# A nanobody against a PC4 domain protein, mutant by mutant

A methionine on one of the target's helices meets two aromatic rings of the binder, beside a target strand rich in lysine and arginine. The target is a transcriptional coactivator p15 (PC4) C-terminal domain-containing protein from Planctomycetia, and the binder is a nanobody. All structures and binding effects here are computed, and none is measured.

Target sequence: MTKESNENNQPVKKFRLRGISASVFENKTEKGQTFFKVTVSRSYKDGKGFKSTNTFSRDDLPMLSEVTTAAWREILKRESEQPASE

Starting nanobody: EVQLVESGGGVVQPGGSLRLSCAASGFSISPYALYWYRQAAGIERELIASISVEGTTRYVDSVKGRFTISRDNSENTMYLQMNSLRAEDTGLYYCAAFLLIPDDTPPNLPEEYWGQGTLVTVSS

The predicted pose of the binder on its target:
């Protein structure tokens, strides 16, 4: 009844630079193996409030590179903490 | 006071070199990704070089091979070595520090700092 999963509702880790984000999500295969996926977004203000986009200008890309590298390192860390298959 | 301060700008002939410094006071640069921007007259400020928290460097093509960004966390300072300067490198150079924020660590630090700019003039 009560769900104890954060995979669908929130990332297990998020990295943000100046409105540019990489969010790490934990998922399971049918066999129960953990794998990770990453979403990226840019937050911007649109007269009414903050909005999100998957598009990036030239000068956003080094920051995107930074947050995606951080996400990659986080995934490697989490994978090294998993028991090996049998 | 808490600030980033650029120095090392000046007037130089084409083909010359300058070394810019960006010194932080009142905070540590260690958790910040660091950036150099430049602004020529009548043009929007543009990013020209960056160095990650972990030291990975990136450059726009127009400066690649001529400029070198570096950071020294123990000196709390970032640098831009500018070689083979050209007239089109003339402009106001700003440093910036942007905080890399993990979502399980609320920031008690400012998310960004900017320097005031240092003028580089390459006279032809």
């Amino acid at each position: 009844m009560t769900k104890e999963s954060n995979e669908n509702n929130q990332p297990v880790k998020k990295f943000r630079l100046r409105g540019i984000s990489a969010s790490v999500f934990e998922n399971k295969t049918e066999k129960g193996q953990t794998f990770f996926k990453v979403t990226v977004s840019r937050s911007y203000k649109d007269g009414k409030g903050f909005k999100s986009t998957n598009t990036f200008s030239r000068d956003d890309l080094p920051m995107l590179s930074e947050v995606t590298t951080a996400a990659w390192r986080e995934i490697l860390k989490r994978e090294s903490e998993q028991p090996a298959s049998e | 006071e808490v600030q980033l301060v650029e120095s090392g700008g000046g007037v130089v002939q084409p083909g010359g070199s300058l070394r810019l410094s960006c010194a932080a006071s009142g905070f540590s640069i260690s958790p910040y990704a660091l950036y150099w921007y430049r602004q020529a007259a009548g043009i929007e400020r543009e990013l020209i070089a960056s160095i990650s928290v972990e030291g990975t460097t990136r450059y726009v093509d127009s400066v690649k091979g001529r400029f070198t960004i570096s950071r020294d966390n123990s000196e709390n300072t970032m640098y831009l070595q500018m070689n083979s300067l050209r007239a089109e490198d003339t402009g106001l150079y700003y440093c910036a520090a942007f905080l890399l924020i993990p979502d399980d660590t609320p920031p008690n630090l400012p998310e960004e700092y900017w320097g005031q700019g240092t003028l580089v003039t390459v006279s032809s």

Numbering runs sequentially along each chain, without an antibody scheme. Mutations are always in the binder, and each mutant is made from and compared with the working design, the best so far.

## The CDR2 and CDR3 loops

Q: Is E54L enhancing, neutral or detrimental for affinity?

A: Neutral, by prediction. Glu54 in CDR2 rests against target Arg73, and leucine does likewise, so the negative charge seems dispensable.

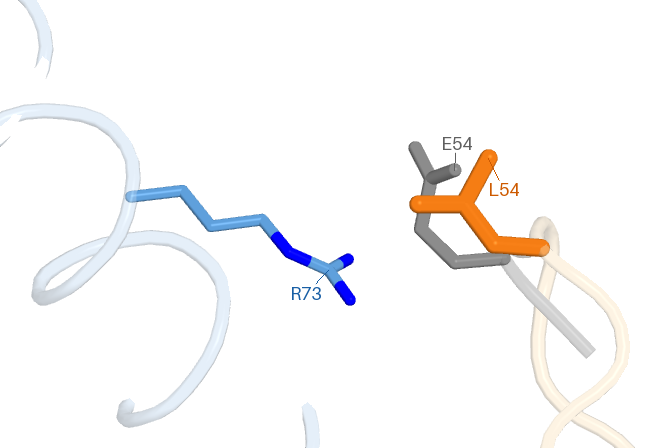
E54L beside target Arg73, with the old side chain gray, the new one orange and target residues blue. Throughout, dashed lines are the polar contacts of just the one model drawn; the text follows the consensus of the predictions, so the two can differ.

Q: What is the predicted consequence of L99F for binding?

A: Decline. Leu99 in CDR3 only grazes target Arg16 and Leu17. The mutant cannot be placed reliably on the target, and those light contacts do not explain why.

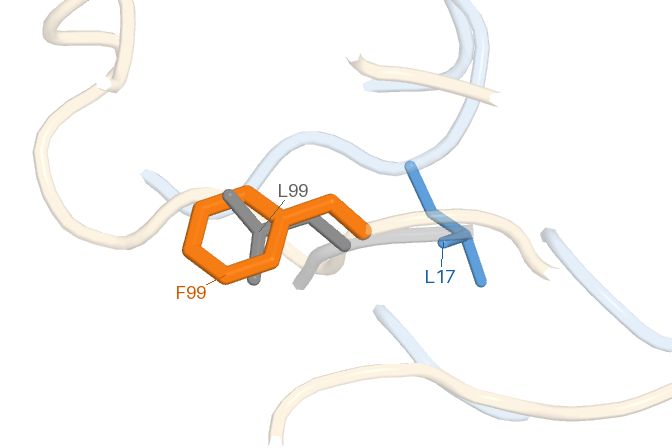
L99F near target Leu17.

Q: How would S52I with L100K change the interaction?

A: It would weaken it greatly, as modelled. Ser52 in CDR2 brushes target Glu66, while Leu100 in CDR3 lies against target Leu17. The mutant has no dependable binding geometry. A charge in a nonpolar contact is a plausible cause, but neither mutation is tested alone.

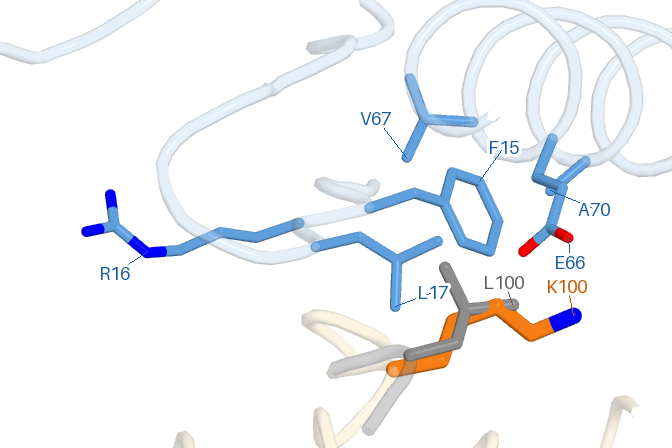
L100K among target Phe15, Leu17, Glu66, Val67 and Ala70.

## Around the target's Met63

Q: Is F98Q expected to keep, gain or lose binding?

A: Likely to lose a great deal. Phe98 in CDR3 nestles against target Leu17, Arg18 and Met63. Glutamine yields no convincing complex, probably because a flexible polar amide cannot replace the ring's broad nonpolar face.

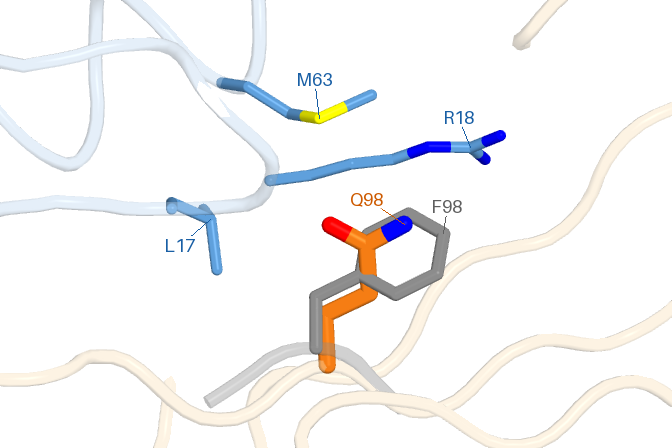
F98Q with target Leu17, Arg18 and Met63.

Q: What do F98E and D104Q together do to binding?

A: They sharply weaken predicted binding. The binder gives up both the Phe98 ring and the charge that pairs Asp104 with target Lys13, and its placement becomes uncertain. Given F98Q, losing the ring may be enough, though this pair cannot show it.

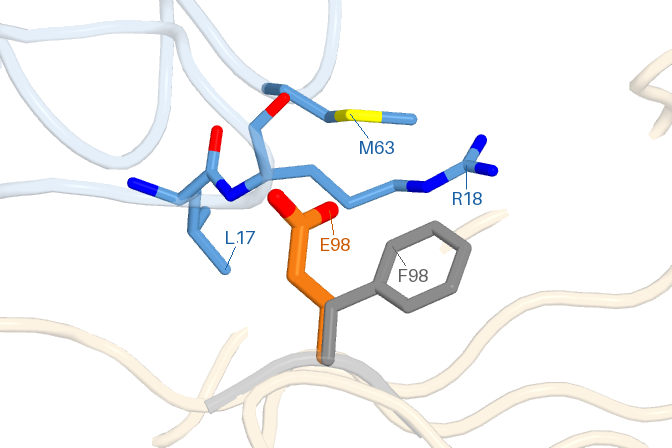
F98E, laid onto the earlier design's pose, with target Leu17, Arg18 and Met63.

Q: Is the binder improved by Y35R?

A: It appears not; computed binding is far worse. Tyr35 in CDR1 leans on target Met63, and with arginine no reliable complex emerges. A positive charge is probably unwelcome against that nonpolar side chain.

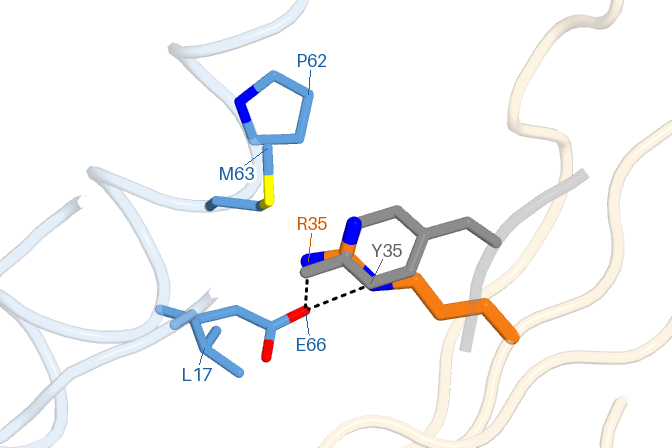
Y35R near target Leu17, Pro62, Met63 and Glu66.

## The target's strand edge

Q: How should D103Y with D104Q be classed: enhancing, neutral or detrimental?

A: Neutral in the predictions. In CDR3, Tyr103 keeps aspartate's backbone hydrogen bond and packing with target Lys14 but leaves target Lys13. Binder Gln104 loses the salt bridge to that same Lys13 and finds no lasting partner, so the bridge appears optional.

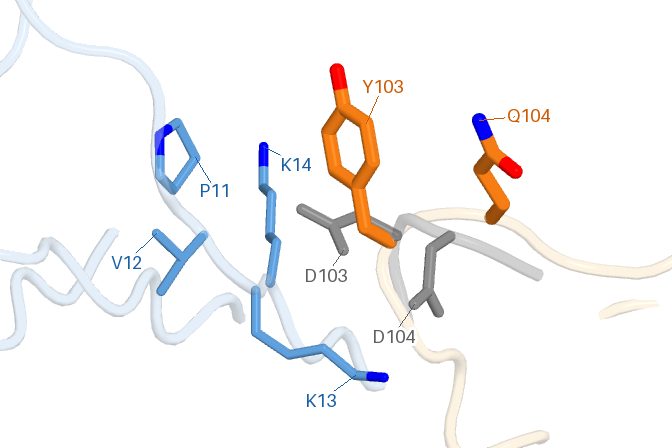
D103Y and D104Q beside target Lys13 and Lys14.

Q: What verdict describes the expected binding effect of D103Y alone?

A: None. The hydrogen bond to target Lys14 again survives. It joins backbone to backbone, which may be why such a different side chain is tolerated.

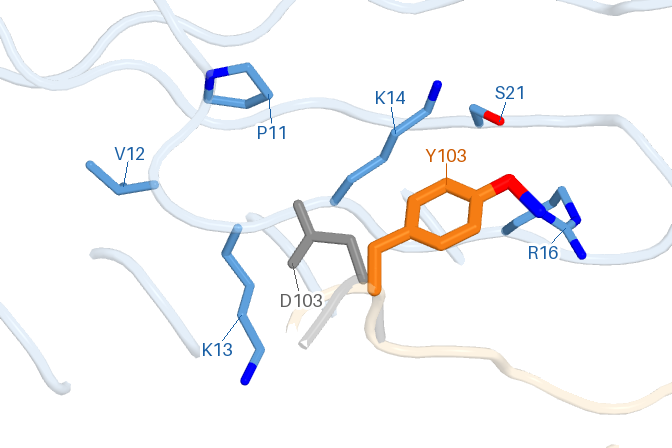
D103Y with target Lys13, Lys14 and Arg16.

## The target's helix and neighbouring loop

Q: How would Y35V change the interaction?

A: Predicted binding would hardly change. Valine scarcely reaches target Met63, where tyrosine packed. Elsewhere, binder Tyr37 gains a hydrogen bond to target Arg18 and binder Trp114 settles against it, while binder Arg58 loses its hydrogen bond to target Ser65. These shifts may balance out, and they suggest that Y35R suffers more from adding arginine than from losing tyrosine.

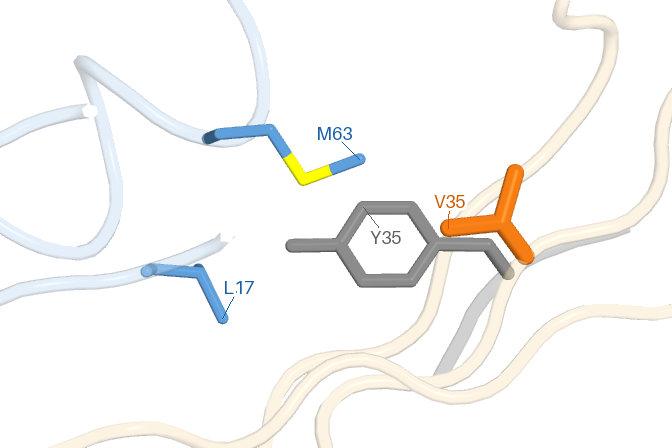
Y35V near target Leu17 and Met63.

Q: Should we expect R58N to keep, gain or lose binding?

A: It is expected to keep it. The binder's Arg58, in CDR2, lies on target Pro62 and hydrogen-bonds to target Ser65. Asparagine retains only a faint touch on the proline, so that bond seems to add little.

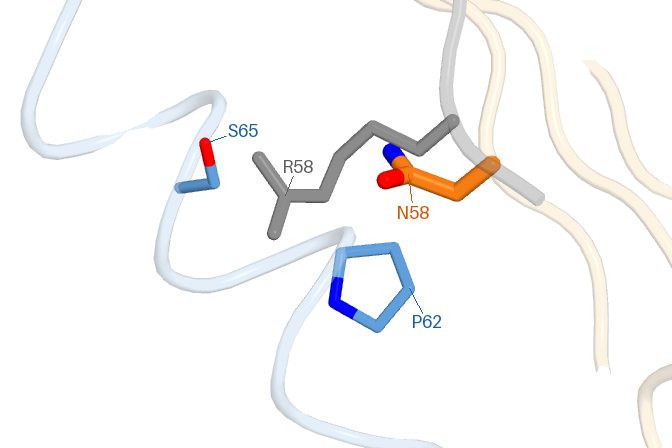
R58N with target Pro62 and Ser65.

Q: What does F98Y do to binding?

A: It weakens modelled binding, though less than F98Q. Tyrosine adds only a hydroxyl to the ring that meets target Leu17, Arg18 and Met63, yet the complex becomes uncertain. The site may lack room or a partner for that polar group.

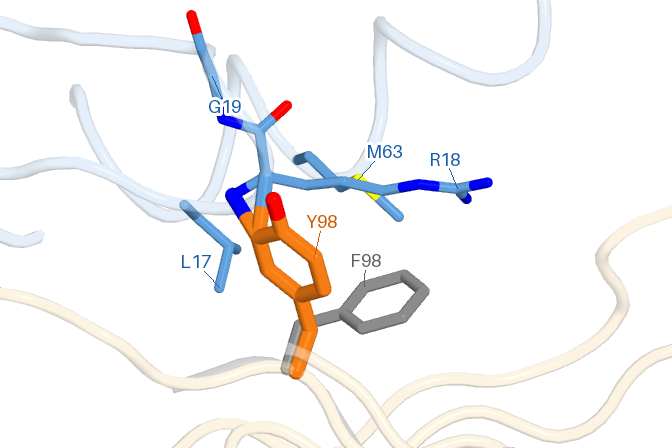
F98Y among target Leu17, Arg18, Gly19 and Met63.

Q: Does F98P improve the binder?

A: Apparently not; predicted binding falls steeply, and no trustworthy complex results. Proline probably cannot span target Leu17, Arg18 and Met63 as phenylalanine does, and it may also distort the CDR3 backbone.

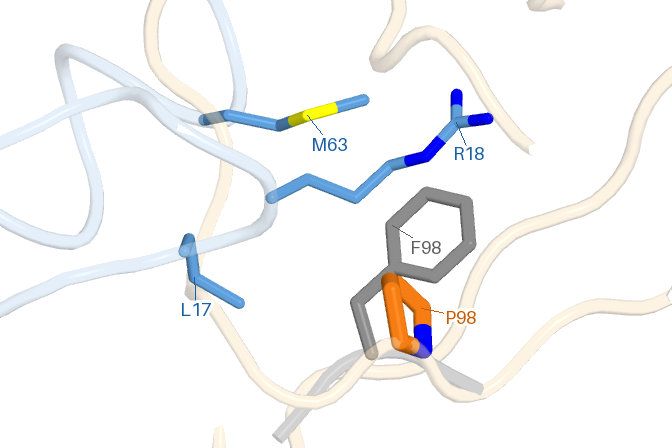
F98P, laid onto the earlier design's pose, with target Leu17, Arg18 and Met63.

Q: Is F98P combined with E112R enhancing, neutral or detrimental?

A: Strongly detrimental, as computed. Besides removing the ring, this mutant reverses the charge of CDR3's Glu112, which forms a salt bridge with target Arg18. It has no reliable placement. Repulsion is plausible, but F98P is so damaging alone that the share of E112R is unknown.

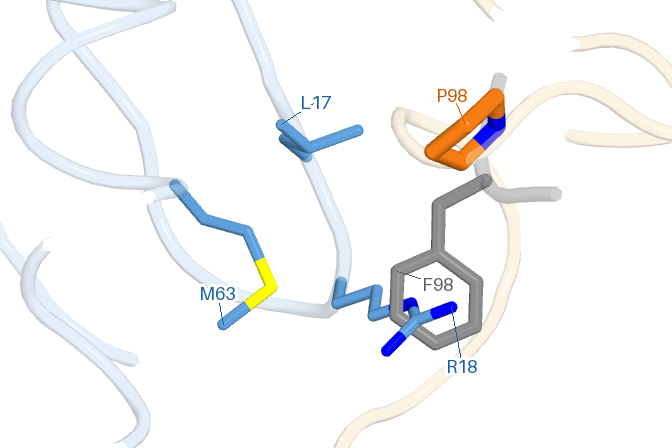
F98P beside target Leu17, Arg18 and Met63.

Q: What follows for predicted binding from A33S?

A: Improvement. Ala33 in CDR1 only skims target Leu17 and Glu66, whereas serine hydrogen-bonds to that glutamate. A small hydroxyl donor seems well suited to the carboxylate. In CDR3, Pro102 also gains a backbone hydrogen bond to target Lys13, and Asp104 meets target Lys14. A33S joins the working design.

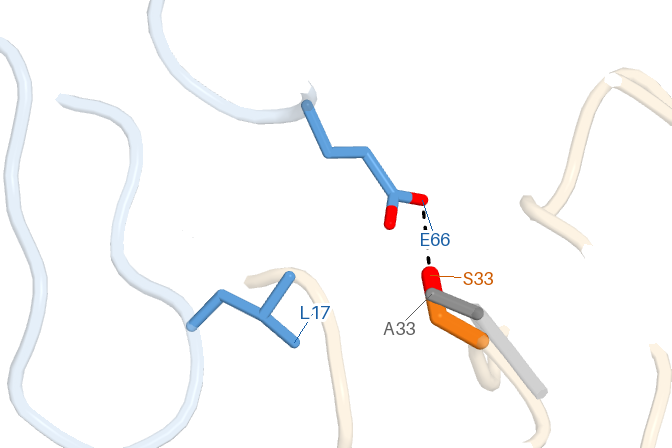
A33S with target Leu17 and Glu66.

Q: How would V53H with R58H alter the interaction?

A: It is predicted to strengthen it. In CDR2, His53 loses valine's backbone hydrogen bond to target Glu66, and His58 stays on target Pro62 without arginine's bond to Ser65. At target Lys13, binder Asp103 gains packing while binder Pro102 loses its hydrogen bond. These contacts do not explain the gain, and neither histidine can be credited alone. Both are carried forward.

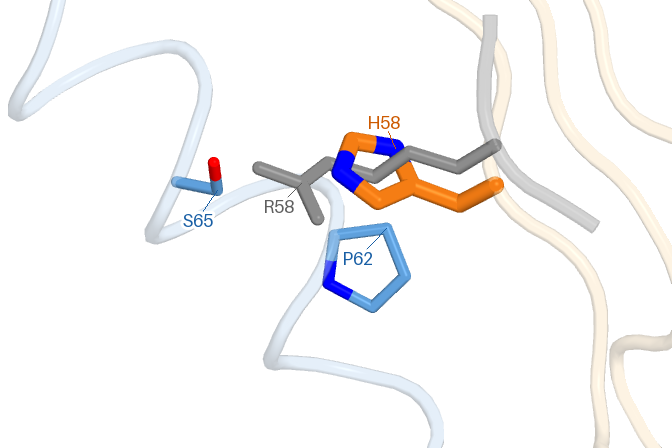
R58H with target Pro62 and Ser65.

Q: Is the mutant with S52K and E112Q expected to keep, gain or lose binding?

A: Likely to lose it, by a wide margin. Lys52 sits against target Glu66, as serine does in the working design, while Gln112 reduces the salt bridge with target Arg18 to a hydrogen bond. Crowding at binder position 52, the lost charge pair, or both could be responsible.

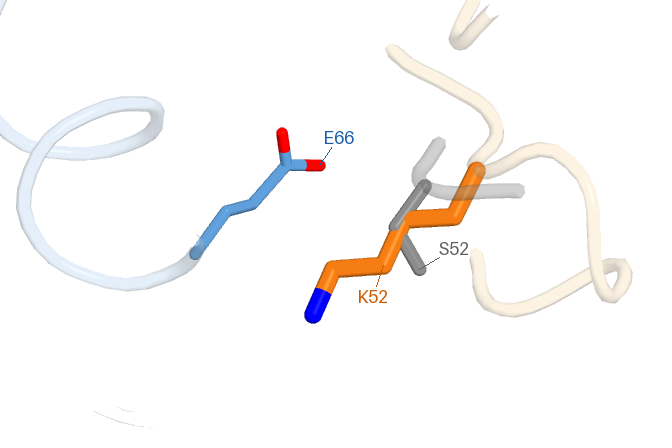
S52K beside target Glu66.

## Across strand and helix

Q: What do S33N and P102G do to binding?

A: They weaken it in the prediction. Asn33 loses serine's hydrogen bond to target Glu66. Gly102 gives up proline's packing on target Phe15, and binder Asp103 loses its backbone bond to target Lys14. Glycine may loosen the loop, but the two effects cannot be separated.

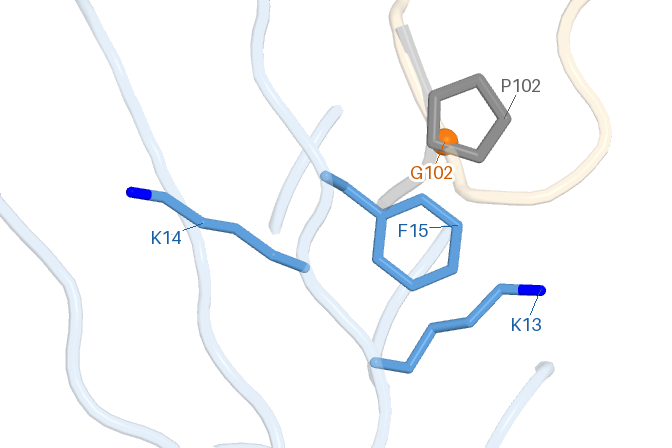
P102G with target Lys13, Lys14 and Phe15.

Q: Is the binder improved by D103E?

A: It appears so; computed binding strengthens. In the working design, Asp103 forms a salt bridge with target Lys13. Glutamate pairs with target Arg16 instead and keeps the backbone-to-backbone bond with target Lys14. Binder Asp104 takes over the bridge to Lys13, and binder Leu100 gains contact with target Ala70. The extra methylene plausibly lets each acid reach its own partner. D103E is carried forward.

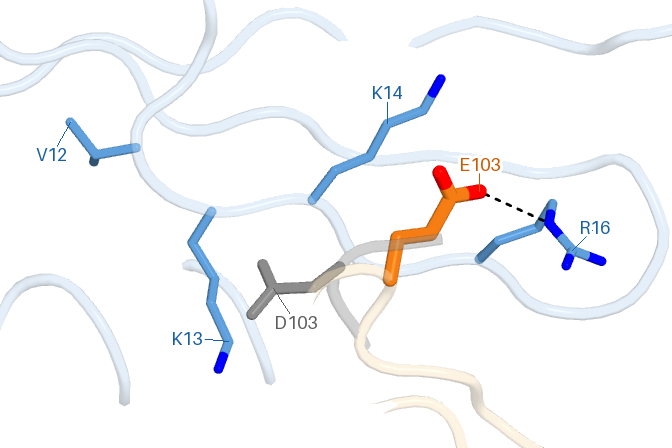
D103E with target Lys13, Lys14 and Arg16.

Q: Are S33N and F98D together enhancing, neutral or detrimental?

A: Severely detrimental, by prediction. They replace the serine that bonds to target Glu66 and the ring that covers target Arg18 and Met63, leaving no credible complex. Earlier results cast suspicion on F98D, although S33N may contribute.

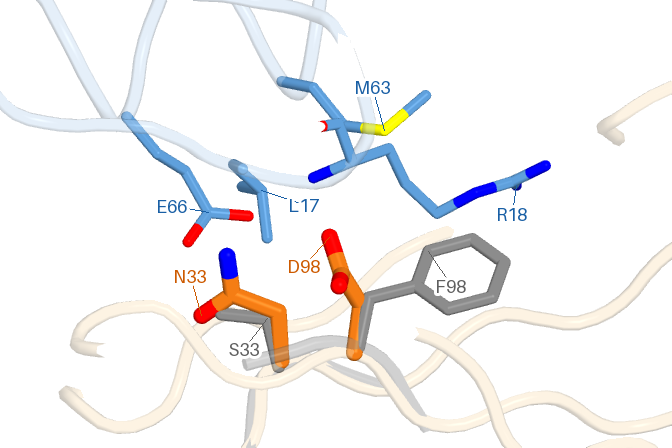
F98D and S33N, laid onto the earlier design's pose, with target Leu17, Arg18, Met63 and Glu66.

## The whole interface

The best design carries A33S, V53H, R58H and D103E, and its predicted binding is far better than that of the starting nanobody.

Final sequence: EVQLVESGGGVVQPGGSLRLSCAASGFSISPYSLYWYRQAAGIERELIASISHEGTTHYVDSVKGRFTISRDNSENTMYLQMNSLRAEDTGLYYCAAFLLIPEDTPPNLPEEYWGQGTLVTVSS

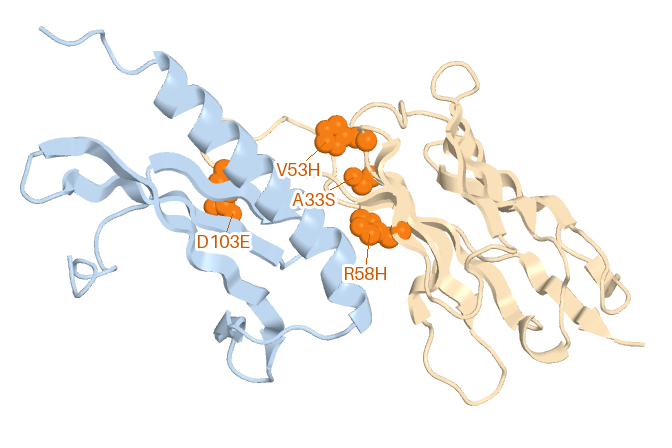
The final complex, with the target pale blue, the binder pale orange and side chains that differ from the start as orange spheres.

Against this target, the predictions most clearly favor phenylalanine at binder position 98, on target Met63 and Arg18; even tyrosine falls short. Along the helix, they favor serine at binder position 33 to hydrogen-bond with target Glu66, and histidines at 53 and 58, tested only together. Binder position 35 accepts tyrosine or valine, and 54 accepts glutamate or leucine.

Along the strand, the favored CDR3 pairs its backbone with target Lys14 and Arg16, sets Leu100 and Pro102 against target Phe15, and reaches target Arg16 with Glu103. Binder Asp104, Glu111 and Glu112 pair with target Lys13, Arg16 and Arg18 respectively, though the first of these bridges is dispensable in the starting design. In the framework, Glu46 pairs with the target's Arg58 and Leu47 meets target Asp59 and Pro62, but neither is tested.

The predictions argue against replacing binder Phe98, or putting arginine at 35 or phenylalanine at 99. Less certainly, because the evidence comes from paired mutations, they favor keeping binder positions 33 and 52 small, 100 nonpolar, 102 a proline and 112 acidic.